Designing an antibody Fv against holo-[acyl-carrier-protein] synthase

The surface that this antibody covers on bacterial holo-[acyl-carrier-protein] synthase is mostly helical, with a short stretch of strand and a loop, and it mixes aromatic side chains with charges of both signs. All structures and binding outcomes described here come from computational prediction rather than measurement.

The target sequence is: MIVGLGIDVARVDRIEDYLNRFGDRFIARVCTESEQREAARYSHTKSKANHLAGRIAAKEAASKALGTGFSGGVSWKDFEIVRQAGGCPLLRATGVAAQKMSQRGVSNVVLSISHDGGIAAAVVVFEGE

The starting Fv is: VH: QVQLQQSGPGLVKPSQTLSLTCAISGDSNSLRTREWNWIRQSPSRGLEWLGRIYPFKGWKNDYALSVKSRITINPDTSKNQFSLQLNSVTPEDTAVYYCARDADDDPDVFGIWGQGTLVTVSS VL: DIQMTQSPSSLSASVGDRVTITCRASQTVRSYLAWYQQKPGKAPKLLIYAASTLQSGVPSRFSGSGSGTDFTLTISSLQPEDFATYYCQQAWNPPTFGQGTKVEIK

Folding the sequences together gives this model.
């Protein structure tokens, strides 16, 4: 049973502007340590911005699927995007986000990310038993 | 000349909600373009950043881990204000509370501060 | 969270003295370090950000140095208005403050 659904889009150029202005602190604000290591593999700001736009869209979509946005104790680092073998992204939750997901009966999370035309898009579905 | 003016009650009973408001004057559009913080100061804990609200694809919040489950920071664009709510307070929440705007060249540094509000949590 | 440790916790000095305050982070904050001055009953005032960049309107007798984990605030010739408490703050993530250093008149 679907218990939550979220979609978000992020402009790559907006993320690039943040990276140019704030550098690694922007990444440290939004990303877990694992996500920071993955982002560091991109040497050019534009390619890093494209990668991060996907991650940001995914976290925003997850917060919408939860119904909270980034309020009530839910924050960026409560969500972590992990790349599996074969390149498929997974969303993990911790902290307050995980607590709220458990309270809603979420047992599975499905995530998809796509890029085109300077836009990253992400869809998150919460499934429950 | 941007200025921050705080308001709210100075005495709150344990288990109740602490509520403060910070009004921004001198720039009618700065709420939507800057980052807005709450910081508190007590003798036992010193200066402690509590959280912020900022525009990034809509309004976003970041909260200090220590208060994350109890804190809410909201904007009020029609009044050019932002607020702090801290639920379920205890005497350990007694502090001077400051609102603050980010510095011009650094979003994680506090360039403009409100006057401070002493909030005492006591029966 | 990154812990910030200042030393000394207090010091006594005379007008004209060179004063040095140190701040150590529990892990690297690169150069994302700010210094504040606070007088009794007042909000902190930003002096320095990015470890060494003076905030507009701050006298040049204030200077900051350091990177990584070790940072220093220096007042080259202490003035009567400089008797205050000084705080460091790392601006890496999330913001955390040192315990403060009180500078008192001798």
């Amino acid at each position: 049973m679907i218990v939550g659904l979220g979609i978000d889009v992020a402009r790559v150029d907006r993320i690039e502007d943040y990276l140019n202005r704030f550098g690694d602190r922007f990444i440290a604000r939004v990303c877990t340590e694992s996500e920071q290591r993955e982002a560091a593999r991109y040497s050019h700001t534009k390619s890093k911005a494209n990668h991060l736009a996907g991650r940001i869209a995914a976290k925003e979509a997850a917060s919408k699927a939860l119904g909270t946005g980034f309020s009530g104790g839910v924050s960026w680092k409560d969500f972590e995007i992990v790349r599996q073998a074969g390149g498929c992204p997974l969303l993990r939750a911790t902290g307050v986000a995980a607590q709220k997901m458990s309270q809603r009966g979420v047992s599975n999370v499905v995530l998809s990310i796509s890029h085109d035309g300077g836009i990253a898009a992400a869809v998150v579905v919460f499934e429950g038993e | 000349q941007v200025q921050l003016q705080q308001s709210g009650p100075g005495l709150v009973k344990p288990s109740q909600t602490l509520s403060l408001t910070c009004a921004i004057s001198g720039d009618s559009n700065s709420l939507r373009t800057r980052e807005w913080n709450w910081i508190r100061q007590s003798p036992s804990r010193g200066l402690e950043w509590l959280g912020r609200i900022y525009p990034f694809k809509g309004w976003k919040n970041d909260y200090a881990l220590s208060v994350k489950s109890r804190i809410t920071i909201n904007p009020d664009t029609s009044k050019n204000q932002f607020s702090l709510q801290l639920n379920s307070v205890t005497p350990e929440d007694t502090a001077v509370y400051y609102c603050a705007r980010d510095a011009d060249d650094d979003p994680d540094v506090f360039g403009i501060w409100g006057q401070g509000t002493l909030v005492t949590v006591s029966s | 969270d990154i812990q910030m440790t200042q030393s000394p916790s207090s010091l006594s000095a005379s007008v004209g003295d060179r004063v040095t305050i140190t701040c150590r982070a529990s892990q690297t904050v690169r150069s994302y370090l700010a210094w504040y001055q606070q007088k009794p009953g007042k909000a902190p005032k930003l002096l320095i950000y990015a470890a060494s960049t003076l905030q507009s309107g701050v006298p040049s007798r204030f200077s900051g140095s350091g990177s990584g984990t070790d940072f220093t605030l220096t007042i080259s010739s202490l003035q009567p208005e400089d008797f205050a408490t000084y705080y460091c703050q790392q601006a890496w993530n999330p913001p955390t403050f040192g315990q403060g250093t009180k500078v008192e008149i001798k």

Binder residues carry the prefix H: or L: for the heavy or light chain and are numbered sequentially along it; target residues have no prefix. Each variant is built on and compared with the template, the best design so far.

Variant 1 has glycine in place of H:Tyr54 in CDR-H2 and leucine in place of H:Pro107 in CDR-H3. The tyrosine hydrogen-bonds to Trp76, and the proline rests against Phe22. Predicted affinity decreases sharply, and the template stays. No reliable binding arrangement emerges. Trading a ring for flexible glycine may loosen CDR-H2, but neither mutation can be blamed separately.

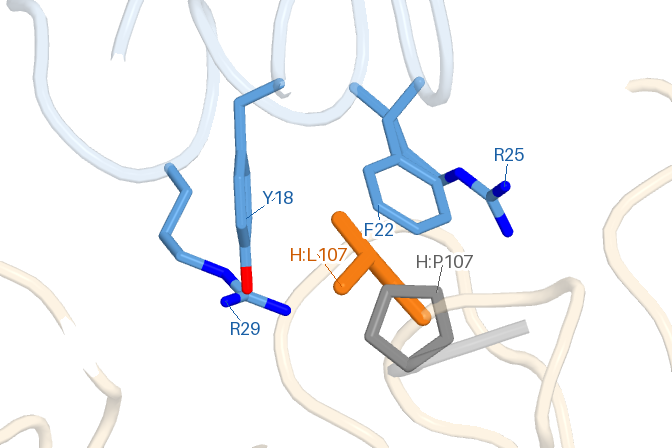
Leucine in place of H:Pro107 near Tyr18, Phe22, Arg25 and Arg29, with the old side chain gray, the new one orange and target residues blue. The close-ups each come from a single predicted structure, whose polar contacts are dashed; the text follows the consensus of the predictions, so the two can differ.

Variant 2 puts serine in place of L:Tyr32, a CDR-L1 residue lying against Arg25. The mutation is expected to reduce affinity and is dropped. Serine hydrogen-bonds to Arg21, but the binder shifts and loses heavy-chain contacts with Ile15, Tyr18 and Gly73. The ring probably helps seat the whole Fv.

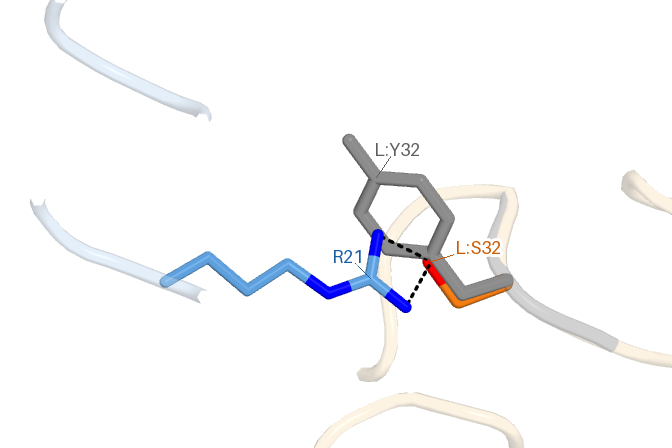
Serine in place of L:Tyr32 near Arg21, with the old binder superimposed on the variant.

Variant 3 has tyrosine in place of L:Asn93 in CDR-L3, which touches Ala28 and hydrogen-bonds to its backbone. This is predicted to be beneficial, and the variant becomes the template. Tyrosine lies against Arg29 and Lys77, where contact between a broad ring and long side chains plausibly outweighs the lost hydrogen bond.

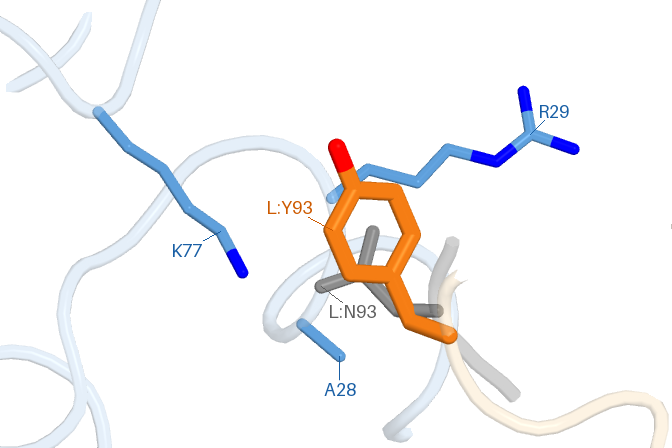
Tyrosine in place of L:Asn93, with Ala28, Arg29 and Lys77.

Variant 4 carries serine in place of H:Asn61, a CDR-H2 residue that only grazes Phe70. The mutation is predicted to be neutral and is not kept. Serine hydrogen-bonds to the Phe70 backbone while H:Lys57 loses contact with Ala10, so gain and loss may cancel.

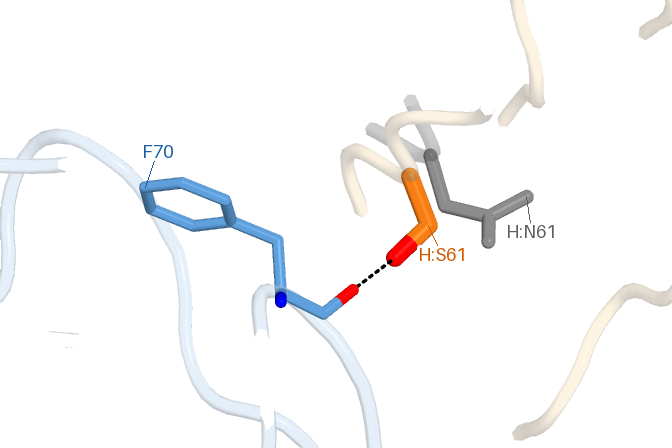
Serine in place of H:Asn61, beside Phe70.

Variant 5 combines histidine in place of H:Lys57 in CDR-H2 with aspartate in place of L:Tyr93. The lysine forms a salt bridge with Asp8, hydrogen-bonds to the Val9 backbone and touches Ala10, Arg14 and Glu60; the tyrosine meets Arg29 and Lys77. Predicted affinity decreases, and both mutations are discarded. Histidine keeps most contacts but makes only a hydrogen bond to Asp8, while aspartate exchanges ring packing for a salt bridge with Lys77. Either trade could be responsible.

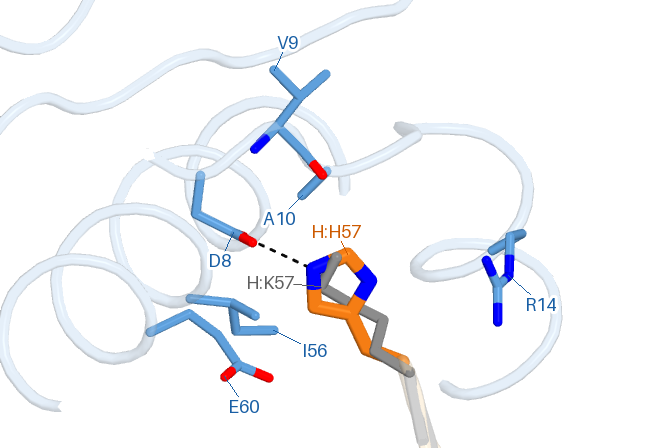
Histidine in place of H:Lys57, with Asp8, Val9, Ala10, Arg14 and Glu60.

Variant 6 has arginine in place of H:Pro107, the neighbor of Phe22. It is expected to enhance affinity and is carried forward. Arginine keeps the Phe22 contact, although it approaches the similarly charged Arg21. Elsewhere, H:Asn61 gains hydrogen bonds to the backbones of Phe70 and Val74, while H:Phe56 and H:Lys57 lose some packing. The benefit may come from this resettling, since the local contacts do not explain it.

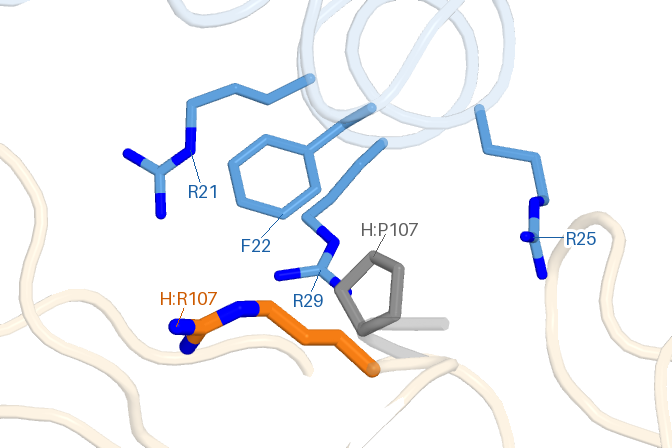
Arginine in place of H:Pro107, with Arg21, Phe22, Arg25 and Arg29.

Variant 7 puts asparagine in place of H:Arg52 in CDR-H2 and lysine in place of L:Tyr93. The arginine lies against Arg29 despite their like charges, and the tyrosine now touches Ala28, Arg29 and Lys77. The pair is predicted to be strongly deleterious, so the template stands. Asparagine scarcely reaches Arg29, and H:Asn61 loses its backbone bonds. New salt bridges, from the lysine to Glu33 and from H:Asp62 to Arg29, apparently cannot make up for the losses, which cannot be assigned to one mutation.

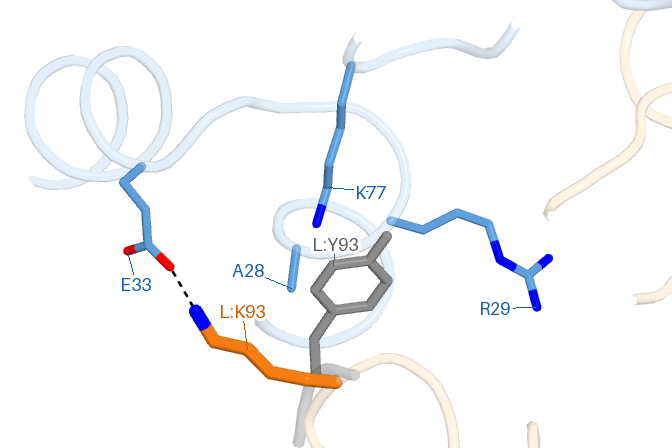
Lysine in place of L:Tyr93, with Ala28, Arg29, Glu33 and Lys77.

Variant 8 has asparagine in place of H:Lys60 in CDR-H2 and tryptophan in place of H:Arg107. The lysine pairs with Glu60 and runs along Phe70 and Trp76, while the arginine touches Phe22. Predicted affinity decreases greatly, and neither is retained. The model cannot place this binder with confidence. The missing salt bridge, the bulky indole or both may be the cause.

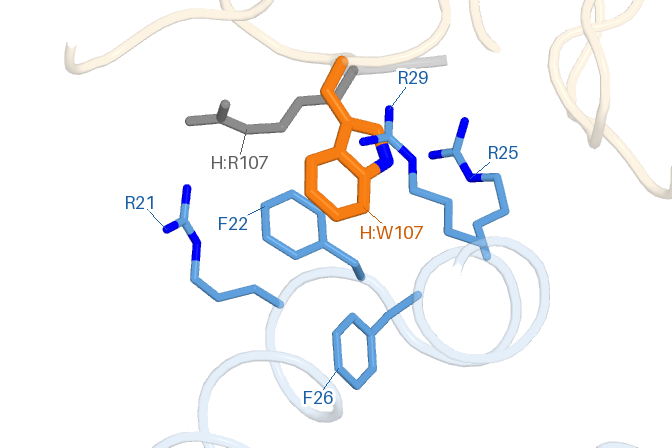
Tryptophan in place of H:Arg107, with Arg21, Phe22, Arg25, Phe26 and Arg29.

Variant 9 puts phenylalanine in place of L:Tyr32, the ring against Arg25. Predicted affinity is essentially unchanged, and tyrosine stays. Phenylalanine makes the same contact. Taken with the serine variant, this suggests that the ring matters and its hydroxyl is dispensable.

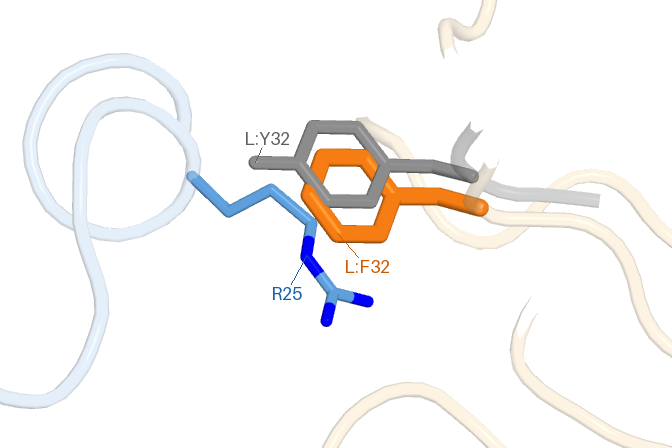
Phenylalanine in place of L:Tyr32, beside Arg25.

Variant 10 carries valine in place of H:Asp106, a CDR-H3 residue salt-bridged to Arg25. The mutation is expected to reduce affinity severely and is set aside. Valine hardly meets Arg25, H:Asp108 stops packing against that residue, and H:Asn61 loses its backbone bonds, although H:Lys68 gains some packing. The carboxylate likely anchors CDR-H3 to Arg25 as a nonpolar side chain cannot.

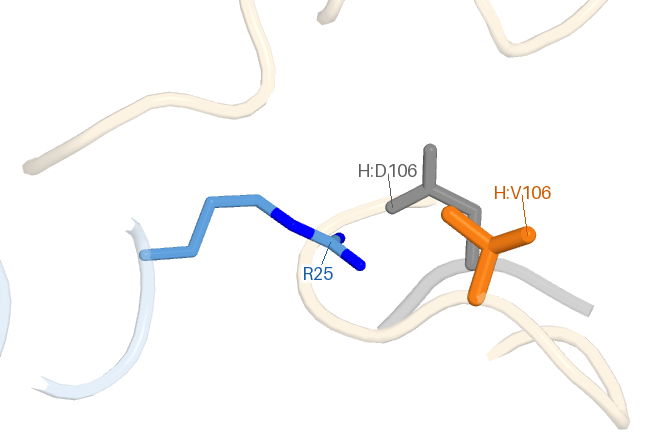
Valine in place of H:Asp106, beside Arg25.

Variant 11 has valine in place of H:Pro55 and arginine in place of H:Lys57, both in CDR-H2. In this template the proline makes no consistent contact, while the lysine bonds to Asp8 and the Val9 backbone, touches Glu60 and sits near the positive Arg14. Predicted affinity increases, and both mutations join the template. Valine just brushes Tyr18. Arginine forms salt bridges with both Asp8 and Glu60, keeps the Val9 bond and touches Ala10. Its broad guanidinium group suits a pair of acids, but valine could also reshape the loop, so the credit belongs to the two together.

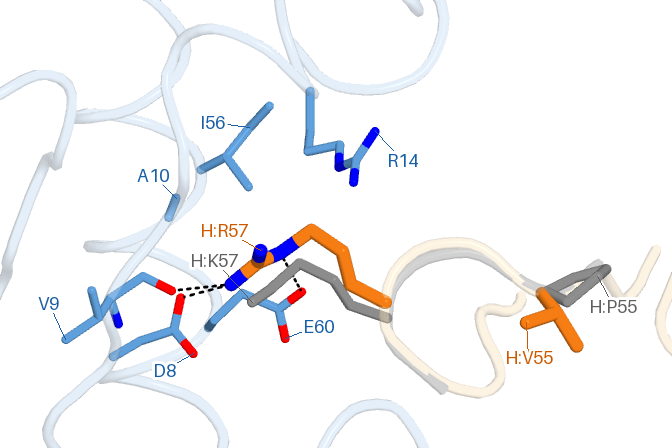
Arginine in place of H:Lys57 and valine in place of H:Pro55, with Asp8, Val9, Ala10 and Glu60.

Variant 12 puts glutamate in place of H:Arg107, which now lies against Phe22 and the like-charged Arg29. The charge reversal is predicted to be highly deleterious, and arginine remains. Glutamate still touches Phe22 but loses Arg29 and forms no salt bridge with the target. Arginine's reach may matter, or another acid may unsettle a loop already rich in aspartate; the contacts alone hardly explain so large an effect.

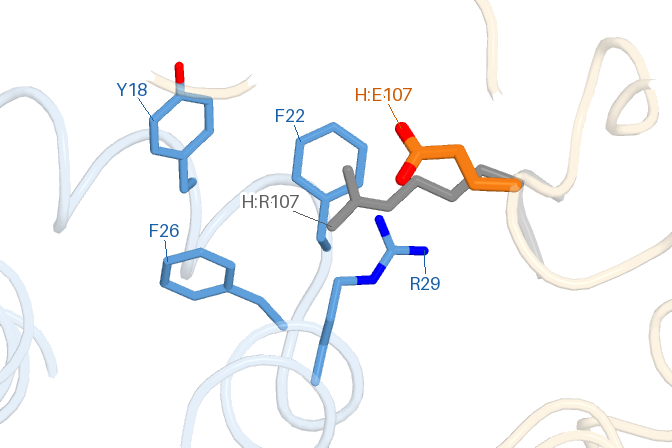
Glutamate in place of H:Arg107, with Tyr18, Phe22, Phe26 and Arg29.

Variant 13 combines leucine in place of H:Arg57 with isoleucine in place of H:Asn61. The arginine engages Asp8, Val9, Ala10 and Glu60, and the asparagine bonds to the Phe70 and Val74 backbones. Together the mutations are expected to reduce affinity, and they are not adopted. Leucine rests on Arg14, isoleucine skims Phe70 and Ser75, and H:Arg52 regains packing with Arg29. Neither new side chain can make the former polar bonds, which probably explains the decline.

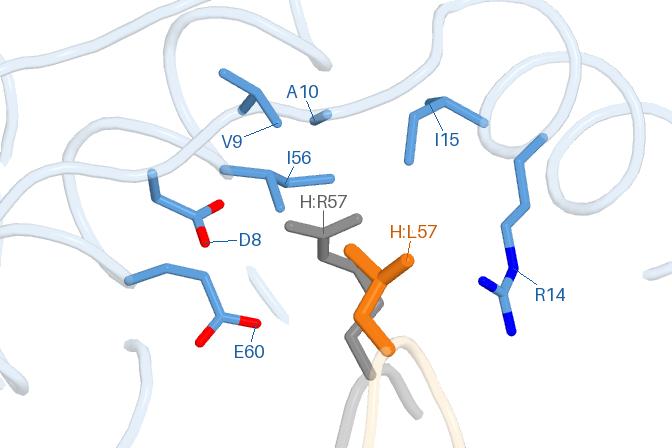
Leucine in place of H:Arg57, with Asp8, Val9, Ala10, Arg14 and Glu60.

Variant 14 has leucine in place of H:Tyr54 and tryptophan in place of L:Tyr32. The first tyrosine touches Arg29 and hydrogen-bonds to Trp76; the second lies against Arg25. Predicted affinity decreases steeply, leaving the template as it is. Tryptophan keeps the Arg25 contact, but leucine loses the Trp76 bond and barely reaches Arg29. H:Asn61 also loses its backbone bonds, and H:Arg107 its packing with Arg29. Both variants lacking H:Tyr54 fare very poorly, which suggests that it matters, though neither isolates it.

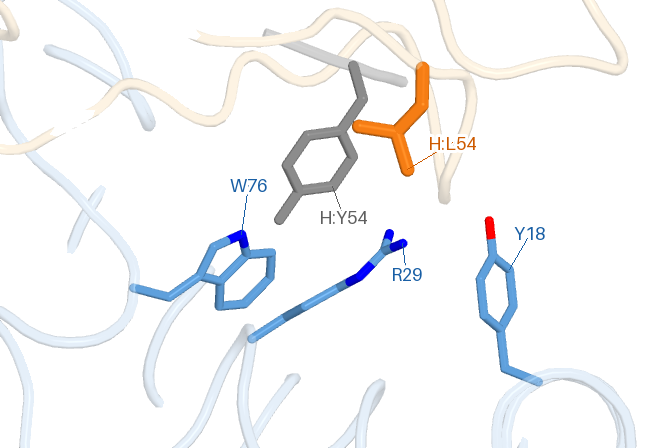
Leucine in place of H:Tyr54, with Tyr18, Arg29 and Trp76.

The best design therefore carries L:Tyr93, H:Arg107, H:Val55 and H:Arg57. Its predicted affinity is far above that of the starting Fv, and its interface is modelled with confidence.

Its sequence is: VH: QVQLQQSGPGLVKPSQTLSLTCAISGDSNSLRTREWNWIRQSPSRGLEWLGRIYVFRGWKNDYALSVKSRITINPDTSKNQFSLQLNSVTPEDTAVYYCARDADDDRDVFGIWGQGTLVTVSS VL: DIQMTQSPSSLSASVGDRVTITCRASQTVRSYLAWYQQKPGKAPKLLIYAASTLQSGVPSRFSGSGSGTDFTLTISSLQPEDFATYYCQQAWYPPTFGQGTKVEIK

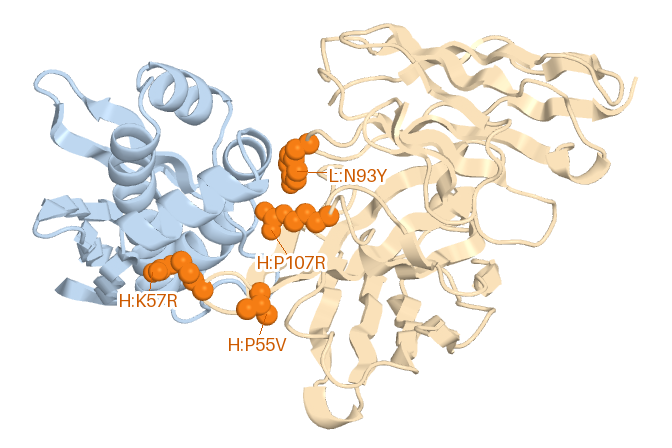
The whole complex, with the target pale blue, the binder pale orange and side chains that differ from the start as orange spheres.

The predictions favor a binder that surrounds Arg25 and Arg29 with acids and rings. H:Asp106, H:Asp108 and H:Glu35 supply the salt bridges, with direct evidence for the first, while tyrosine or phenylalanine at L:32 joins L:Trp92 against Arg25. Tyrosine is preferred at L:93, beside Lys77, and arginine at H:107, against Phe22 and Arg29.

In CDR-H2, the favored arrangement sets long basic side chains at H:57 and H:60 against the acidic patch of Asp8 and Glu60, with valine at H:55. H:Tyr54 bonds to Trp76, and a small polar residue at H:61 bonds to the loop backbone around Phe70. H:Phe56, never varied, sits among Ile15, Tyr18, Phe26, Ile56 and Trp76. The predictions argue against removing interface rings, putting aliphatic residues in place of bonded polar ones, and choosing a side chain from the nearest target charge alone, as glutamate at H:107 illustrates.